Recognition of a helical surface on a DUF4754 protein

A helical surface that mixes exposed aromatic rings with charged groups poses a double problem: a binder must cover the rings while compensating the charges for the water they lose. Here that surface belonged to a DUF4754 domain-containing protein from Gammaproteobacteria, and the binder was an antibody Fv. Every structure and effect described came from computational prediction, not measurement.

Target sequence: MDKEYKTLINKALERFYFRLSASGAHAERAARDSLTRAIRSLYDVAFYADDLDALNELSDLIWAAECGEHIEPYKLGNIA

Starting antibody: VH: QVQLQESGPGLVAPSQSLSITCTVSGFSLTSYRMNWVRQPPGKGLEWLGMISRSGNGKYNSALKSRLSISKDNSKSQVFLKMNSLHTDDTARYYCARINGLNGMYWGQGTTLTVSS VL: DIVLTQSPASLSASVGETVTITCRASGNVGHNLAWYQQKQGKSPQLLVYYIKILADGVPSRFSGSGSGTQYSLKINSLQPEDFGSYYCQHSYSPPLTFGGGTKLEIK

Predicted complex (target, then binder):
Amino acid sequence: MDKEYKTLINKALERFYFRLSASGAHAERAARDSLTRAIRSLYDVAFYADDLDALNELSDLIWAAECGEHIEPYKLGNIA
Amino acid sequence: QVQLQESGPGLVAPSQSLSITCTVSGFSLTSYRMNWVRQPPGKGLEWLGMISRSGNGKYNSALKSRLSISKDNSKSQVFLKMNSLHTDDTARYYCARINGLNGMYWGQGTTLTVSS
Amino acid sequence: DIVLTQSPASLSASVGETVTITCRASGNVGHNLAWYQQKQGKSPQLLVYYIKILADGVPSRFSGSGSGTQYSLKINSLQPEDFGSYYCQHSYSPPLTFGGGTKLEIK
């Protein structure tokens, strides 16, 4: 999956975890819905680009968000 | 080889409880999500629920009050439990692996008959 | 919950014909629509996922298409091994619902 997708996923995760730490468990459903929508937007881009590798990885992330599974932020190599 | 094998009691009386075990091989339950689906004789497919890689369950809302899904990662087993059985619960019960990519990969299924 | 309505419920066709099965969704399925084939007495088998991607080993005479709430499975040049039941299914969000099925019979 291209670095651009990974960068945007990391930004969505940063917002998600910040909302959890600031608002606690009662905000989790709303924060998770927002995270899921962000990942689905990237999934739509991958679908129209016929990017099967991205579709596969983004689909797994959508299900992780839907199921409440942990999503580890990407390590983006030599991070600038 | 990926394999999924369901095993259950075959015949159960109404009002009793069902327990079906899905034994898997060729993959880890920590890497894949598992579904239960049933098919009454001569009828279509009905999704019952899913267990996430971390063990969280999601259920068909019509059945949620009497349905639970659990797993034992070390034994490579997924369990379906259903209480208060009715004759309408007569069906072939399938477990299926999903990873969000390739759709579901299905076991052979096991038949449950609920008869008084 | 998203309801999937398949049509027709049953279909008879001859070897060599082209058939189309449709699946109408009551809401957005977000490109997460799959098709399964179920031969009598067997488990369902994945044919198509992401609306249009053929599963490994599926002949190119099968094709999926659609957008929004309308989806189709097309079988060109029907073969004897293609008879059975076909189900659409969405994996957009739980519950993962199935269409009512289409039984394809050989004339």
């Amino acid at each position: 999956m291209d670095k651009e997708y990974k960068t945007l996923i990391n930004k969505a995760l940063e917002r998600f975890y910040f909302r959890l730490s600031a608002s606690g468990a009662h905000a989790e459903r709303a924060a998770r819905d927002s995270l899921t929508r962000a990942i689905r937007s990237l999934y739509d881009v991958a679908f129209y680009a016929d990017d099967l590798d991205a579709l596969n990885e983004l689909s797994d992330l959508i299900w992780a968000a839907e199921c409440g599974e942990h999503i580890e932020p990407y390590k983006l190599g030599n991070i600038a | 080889q990926v394999q999924l094998q369901e095993s259950g009691p075959g015949l159960v009386a109404p009002s009793q409880s069902l327990s079906i075990t899905c034994t898997v091989s060729g993959f880890s339950l920590t890497s894949y999500r598992m579904n239960w689906v049933r098919q009454p004789p001569g009828k279509g497919l009905e999704w019952l629920g899913m267990i996430s890689r971390s063990g969280n369950g999601k259920y068909n809302s019509a059945l949620k009050s009497r349905l639970s899904i659990s797993k034992d990662n070390s034994k490579s087993q997924v369990f379906l439990k259903m209480n208060s059985l009715h004759t309408d619960d007569t069906a072939r019960y399938y477990c299926a692996r999903i990873n969000g990519l390739n759709g579901m990969y299905w076991g052979q299924g096991t038949t449950l008959t609920v008869s008084s | 919950d998203i309801v999937l309505t398949q049509s027709p419920a049953s279909l008879s066709a001859s070897v060599g014909e082209t058939v189309t099965i449709t699946c109408r969704a009551s809401g957005n399925v977000g490109h997460n629509l799959a098709w399964y084939q179920q031969k009598q007495g067997k488990s369902p088998q994945l044919l198509v996922y992401y609306i249009k991607i053929l599963a490994d080993g599926v002949p190119s005479r099968f094709s999926g298409s659609g957008s929004g709430t309308q989806y189709s499975l097309k079988i060109n040049s029907l073969q004897p091994e293609d008879f059975g039941s076909y189900y659409c299914q969405h994996s957009y969000s739980p519950p993962l619902t199935f269409g009512g099925g289409t039984k394809l019979e050989i004339k």

Numbering is sequential along each chain, and residues without a heavy-chain or light-chain label belong to the target. Initially, the heavy chain faced Asp60, Trp63 and Glu69, while the light chain covered Arg40, Tyr43 and Phe47. Each step was compared with the current lead, at first the starting antibody.

The first step, heavy-chain Leu101Arg, replaced a leucine resting against Ser59. Predicted affinity was essentially unchanged, and the mutation was not kept. The arginine hydrogen-bonded to Ser59 through its backbone, and its charge apparently found no partner.

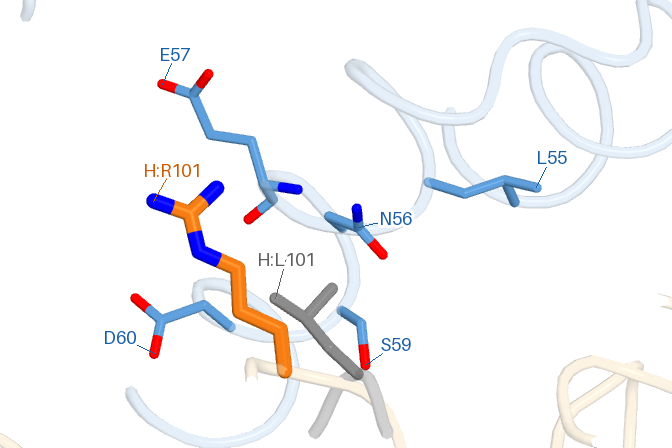
Heavy-chain Leu101Arg near Ser59 and Asp60, with the old side chain gray, the new one orange and target residues blue. Throughout, dashed lines are the polar contacts of just the one model drawn; the description keeps to bonds found in a majority of the models.

In light-chain Asn32Asp + Pro94Ala, the asparagine had packed against and hydrogen-bonded to Tyr43, and the proline had touched Trp63. The modelled interface improved, making this the current lead. The aspartate preserved the Tyr43 contacts and added a salt bridge to Arg40, while the alanine made no lasting contact. The charge pair was the likelier cause, although neither mutation was tested alone.

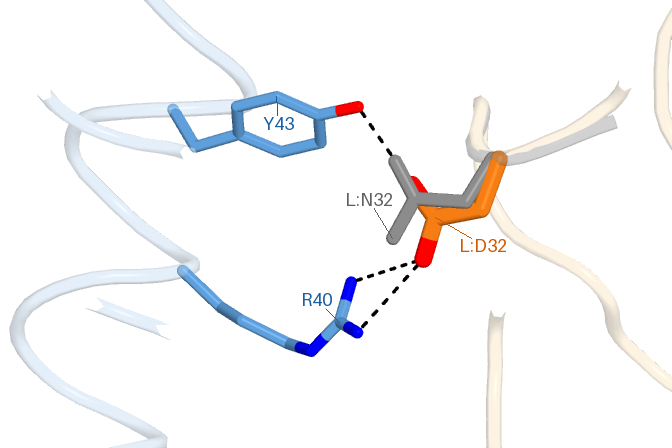
Light-chain Asn32Asp with target Arg40 and Tyr43.

Next came heavy-chain Asn56Met + light-chain Tyr50Asn + light-chain Ile53Asp. The asparagine had grazed Cys67, the isoleucine had met Leu52, and the tyrosine had nestled among Tyr43, Leu52, Leu55, Asn56 and Ser59. The variant was predicted to bind far worse and was dropped. Light-chain Asn50 reached only Phe47, and the other replacements made marginal contacts. Losing the tyrosine's packing and hydrogen bonds probably contributed.

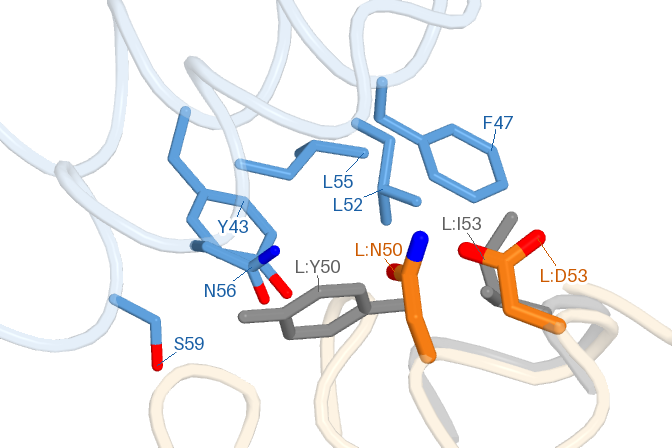
Light-chain Tyr50Asn + Ile53Asp with target Tyr43, Phe47, Leu52 and Leu55.

Heavy-chain Ser54Thr altered a residue at the fringe of Glu69. It came out level in the prediction, so serine stayed. Threonine was equally peripheral, suggesting that its extra methyl group had little to engage.

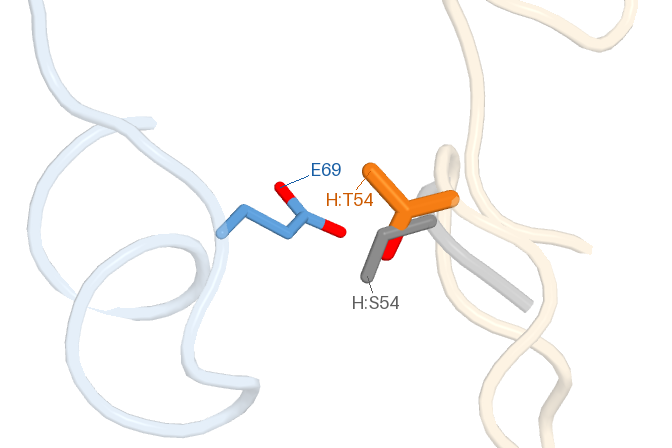
Heavy-chain Ser54Thr beside target Glu69.

The following step was heavy-chain Arg33Lys + Ser54Gly + Leu101Tyr. The arginine had bridged Asp60 and Glu69 while lying against Trp63, the serine had skimmed Glu69, and the leucine had contacted Ser59 and Trp63. Predicted affinity decreased sharply, and the current lead stood. Glycine gained a backbone hydrogen bond to Glu69, but lysine paired only with Asp60, tyrosine found no stable contact, and heavy-chain Arg53 lost its Glu69 salt bridge. The thinner charge network offered one plausible explanation.

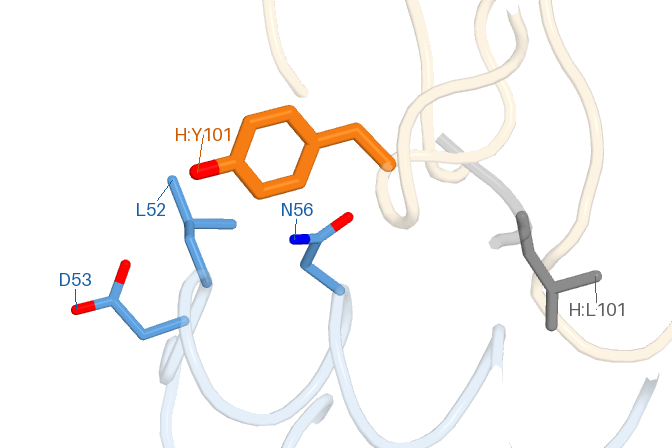
Heavy-chain Leu101Tyr near target Leu52, Asp53 and Asn56, with the old binder laid onto the new pose.

Heavy-chain Arg53His + light-chain Tyr92Glu replaced the other arginine spanning Asp60 and Glu69, along with a tyrosine lying against Arg40. This pair came out far behind in the prediction and was discarded. The glutamate formed a salt bridge with Arg40, but histidine only brushed Glu69, which also lost its bridge to heavy-chain Arg33. Being short and mostly neutral, histidine presumably could not serve the two carboxylates.

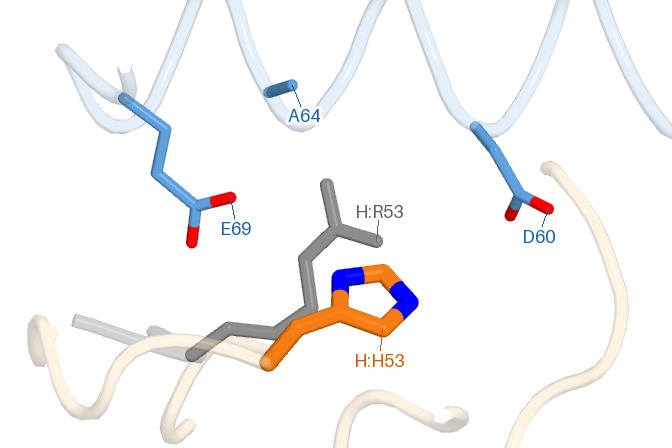
Heavy-chain Arg53His with target Asp60, Ala64 and Glu69.

Heavy-chain Arg33Tyr + light-chain Ile53Met exchanged an arginine paired with both acids and the isoleucine beside Leu52. The modelled interface deteriorated, and neither mutation was retained. Tyrosine packed against Trp63, Cys67 and Glu69 and hydrogen-bonded to Glu69 and the Ala64 backbone, while methionine scarcely reached Asp50. These neutral contacts seemed insufficient to replace salt bridges.

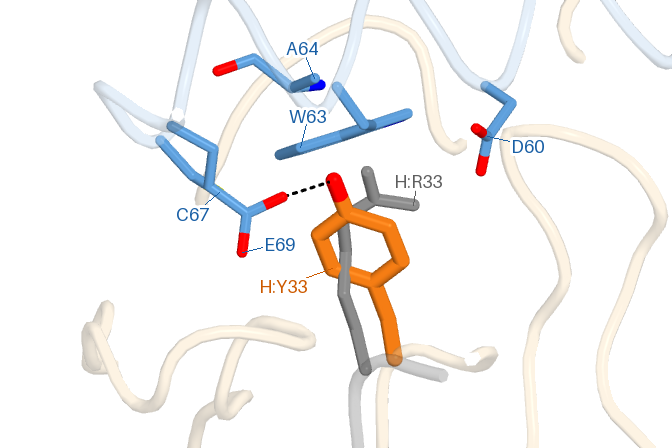
Heavy-chain Arg33Tyr among target Asp60, Trp63, Ala64, Cys67 and Glu69.

Heavy-chain Arg33Trp + heavy-chain Ser52His + light-chain His31Val changed the same arginine, a serine against Cys67 and Glu69, and a histidine touching Tyr43, Asp44, Phe47 and Tyr48. The combination was expected to hurt greatly and was set aside. Tryptophan and the new histidine hydrogen-bonded to Asp60 and Glu69, respectively, while valine retained only Tyr43 and Phe47. Both lost charge and reduced coverage may have mattered.

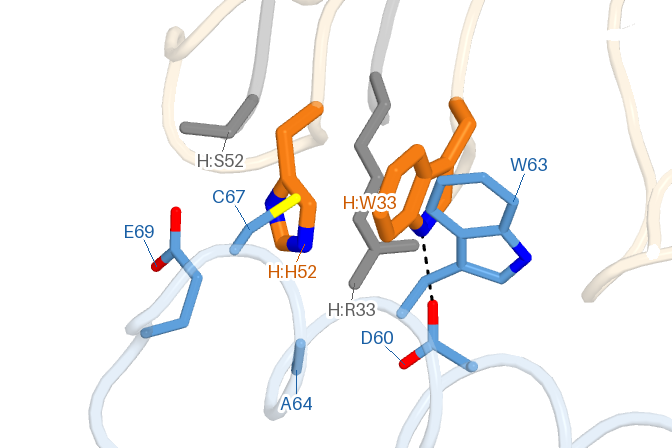
Heavy-chain Arg33Trp + Ser52His with target Asp60, Trp63, Cys67 and Glu69.

In heavy-chain Ser52Gly + heavy-chain Lys58Leu + light-chain Ile53Thr, the serine had touched Cys67 and Glu69, the lysine Trp63 and Cys67, and the isoleucine Leu52. Predicted affinity held about steady, leaving the current lead in place. Leucine added packing against Glu66, glycine and threonine largely disengaged, and light-chain Tyr50 lost Leu52 and Leu55. Either those contacts were dispensable or the leucine compensated.

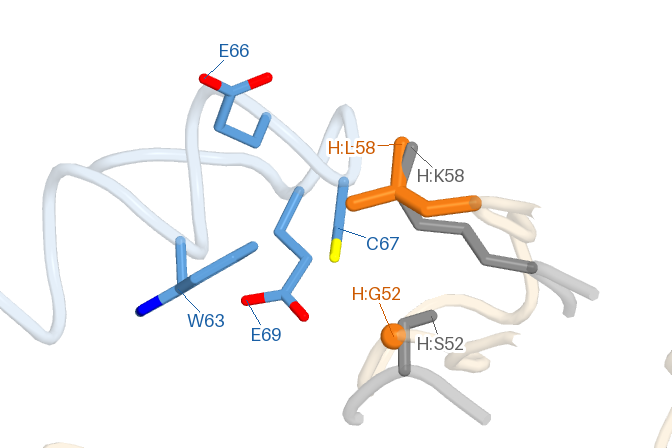
Heavy-chain Lys58Leu + Ser52Gly with target Trp63, Glu66, Cys67 and Glu69.

Light-chain Gly30Asp placed a side chain where there had been no consistent contact. Predicted affinity increased, and the variant became the current lead. The aspartate formed a salt bridge with Arg40 and packed against Tyr43. Those gains apparently outweighed the nearby like charge of Asp44 and the loss of light-chain His31 packing against Asp44 and the light-chain Tyr92 backbone bond to Arg40.

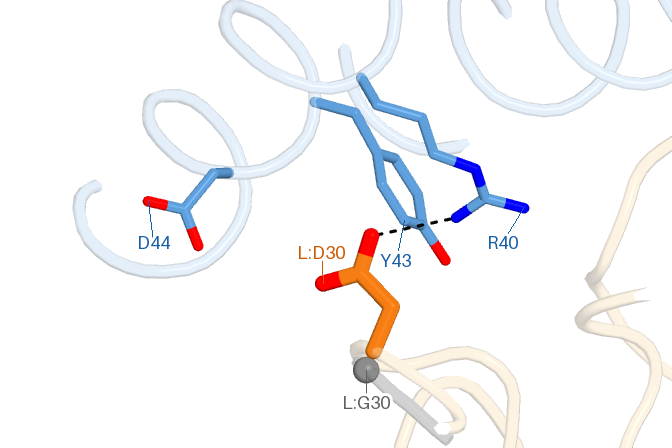
Light-chain Gly30Asp with target Arg40, Tyr43 and Asp44.

Heavy-chain Asn99Thr changed a residue in only glancing contact with Asp60. The modelled interface deteriorated severely, so asparagine remained. Threonine's own contact was similarly faint, but heavy-chain Arg33 lost its Glu69 salt bridge and Asp60 backbone bond, and heavy-chain Arg53 lost its Asp60 bridge. The effect seemed indirect, perhaps arising from an altered loop shape.

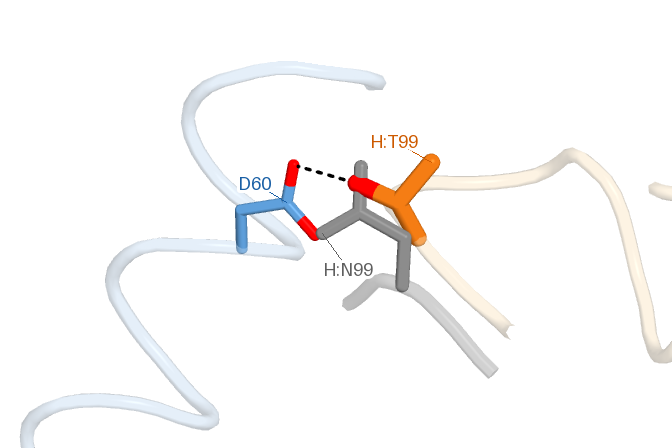
Heavy-chain Asn99Thr beside target Asp60.

Before heavy-chain Asn56Ser + Ile98Met + Leu101Ser, the asparagine had grazed Cys67, the isoleucine had lacked a regular partner, and the leucine had packed against Tyr43, Ser59, Ile62 and Trp63. This variant was predicted to bind better and became the current lead. Heavy-chain Ser56 hydrogen-bonded to the Cys67 backbone, methionine reached Trp63, and heavy-chain Ser101 kept only a backbone bond to Ser59. Elsewhere, new hydrogen bonds reached target Asn56, Trp63 and Glu66. Flexible methionine often fits well against aromatic rings, but no single mutation could be credited.

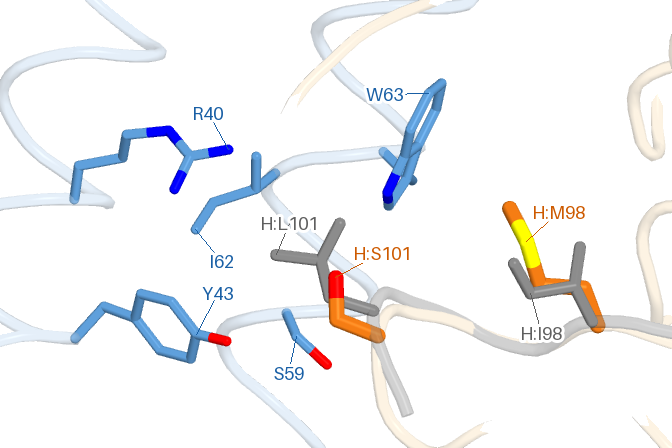
Heavy-chain Leu101Ser + Ile98Met with target Tyr43, Ser59, Ile62 and Trp63.

Light-chain Tyr50Glu removed the ring that lay against Tyr43 and Leu52 and made packing and polar contacts with Leu55, Asn56 and Ser59. It came out behind in the prediction and was not adopted. Glutamate hydrogen-bonded to Tyr43 and packed only against Tyr43 and Leu55. As with asparagine earlier, a smaller polar side chain seemed unable to cover this partly hydrophobic patch.

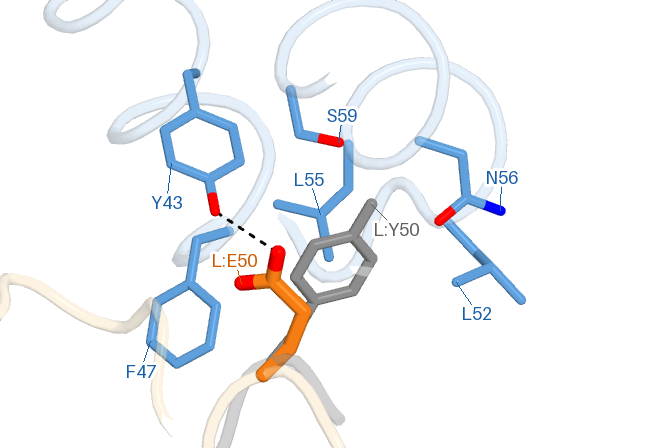
Light-chain Tyr50Glu among target Tyr43, Leu52, Leu55, Asn56 and Ser59.

Heavy-chain Asn99Val replaced an asparagine that by now packed against Asp60. Predicted affinity decreased, and the current lead was retained. Valine merely brushed target Asn56, and heavy-chain hydrogen bonds to the Glu66 and Cys67 backbones disappeared, despite some gains elsewhere. Valine and threonine both branch close to the backbone, a shape this loop position may tolerate poorly.

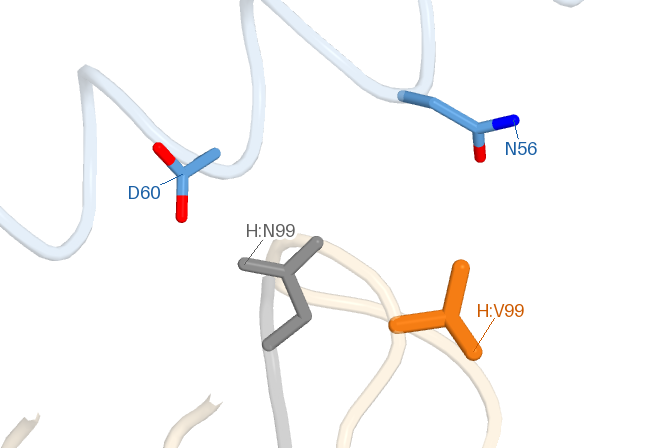
Heavy-chain Asn99Val with target Asn56 and Asp60.

Heavy-chain Arg33Lys + light-chain Tyr92Lys replaced the arginine contacting Asp60, Trp63 and Glu69 and the tyrosine against Arg40. The pair was predicted to bind far worse and was rejected. The heavy-chain lysine again bridged only Asp60, while the light-chain lysine put positive charge beside Arg40. Lost pairing and new repulsion could each have contributed.

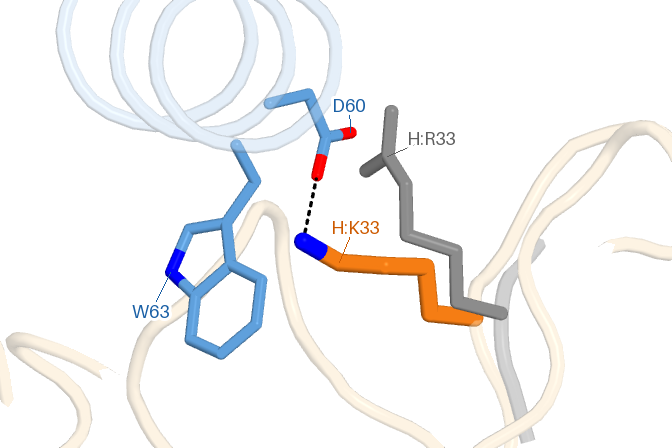
Heavy-chain Arg33Lys near target Asp60 and Trp63, with the old binder laid onto the new pose.

The best design overall carried heavy-chain Asn56Ser + Ile98Met + Leu101Ser and light-chain Gly30Asp + Asn32Asp + Pro94Ala. It was predicted to bind far better than the starting antibody, with a confidently modelled interface.

Final antibody: VH: QVQLQESGPGLVAPSQSLSITCTVSGFSLTSYRMNWVRQPPGKGLEWLGMISRSGSGKYNSALKSRLSISKDNSKSQVFLKMNSLHTDDTARYYCARMNGSNGMYWGQGTTLTVSS VL: DIVLTQSPASLSASVGETVTITCRASGNVDHDLAWYQQKQGKSPQLLVYYIKILADGVPSRFSGSGSGTQYSLKINSLQPEDFGSYYCQHSYSAPLTFGGGTKLEIK

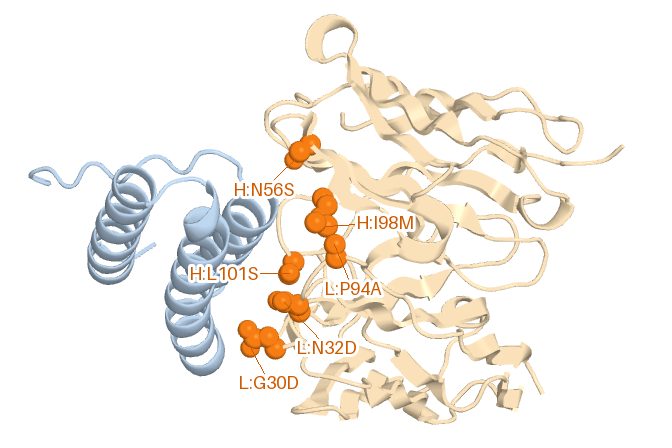
The final complex, with the target pale blue, the binder pale orange and side chains that differ from the start as orange spheres.

The predictions favored complementary charges at both ends of the site: heavy-chain Arg33 and Arg53 facing Asp60 and Glu69, and light-chain Asp30 and Asp32 facing Arg40. Of the retained mutations, only light-chain Gly30Asp was tested alone. Between these ends, they favored broad contact from light-chain Tyr50 and His31 around Tyr43, and asparagine at heavy-chain position 99. Heavy-chain Met98 against Trp63 was favored together with serines at heavy-chain positions 56 and 101.

Designs came out behind in the prediction when they replaced either arginine, even with lysine at heavy-chain position 33, or placed a positive charge beside Arg40, although these mutations always came with others. Smaller polar residues at light-chain position 50, and threonine or valine at heavy-chain position 99, were also expected to hurt.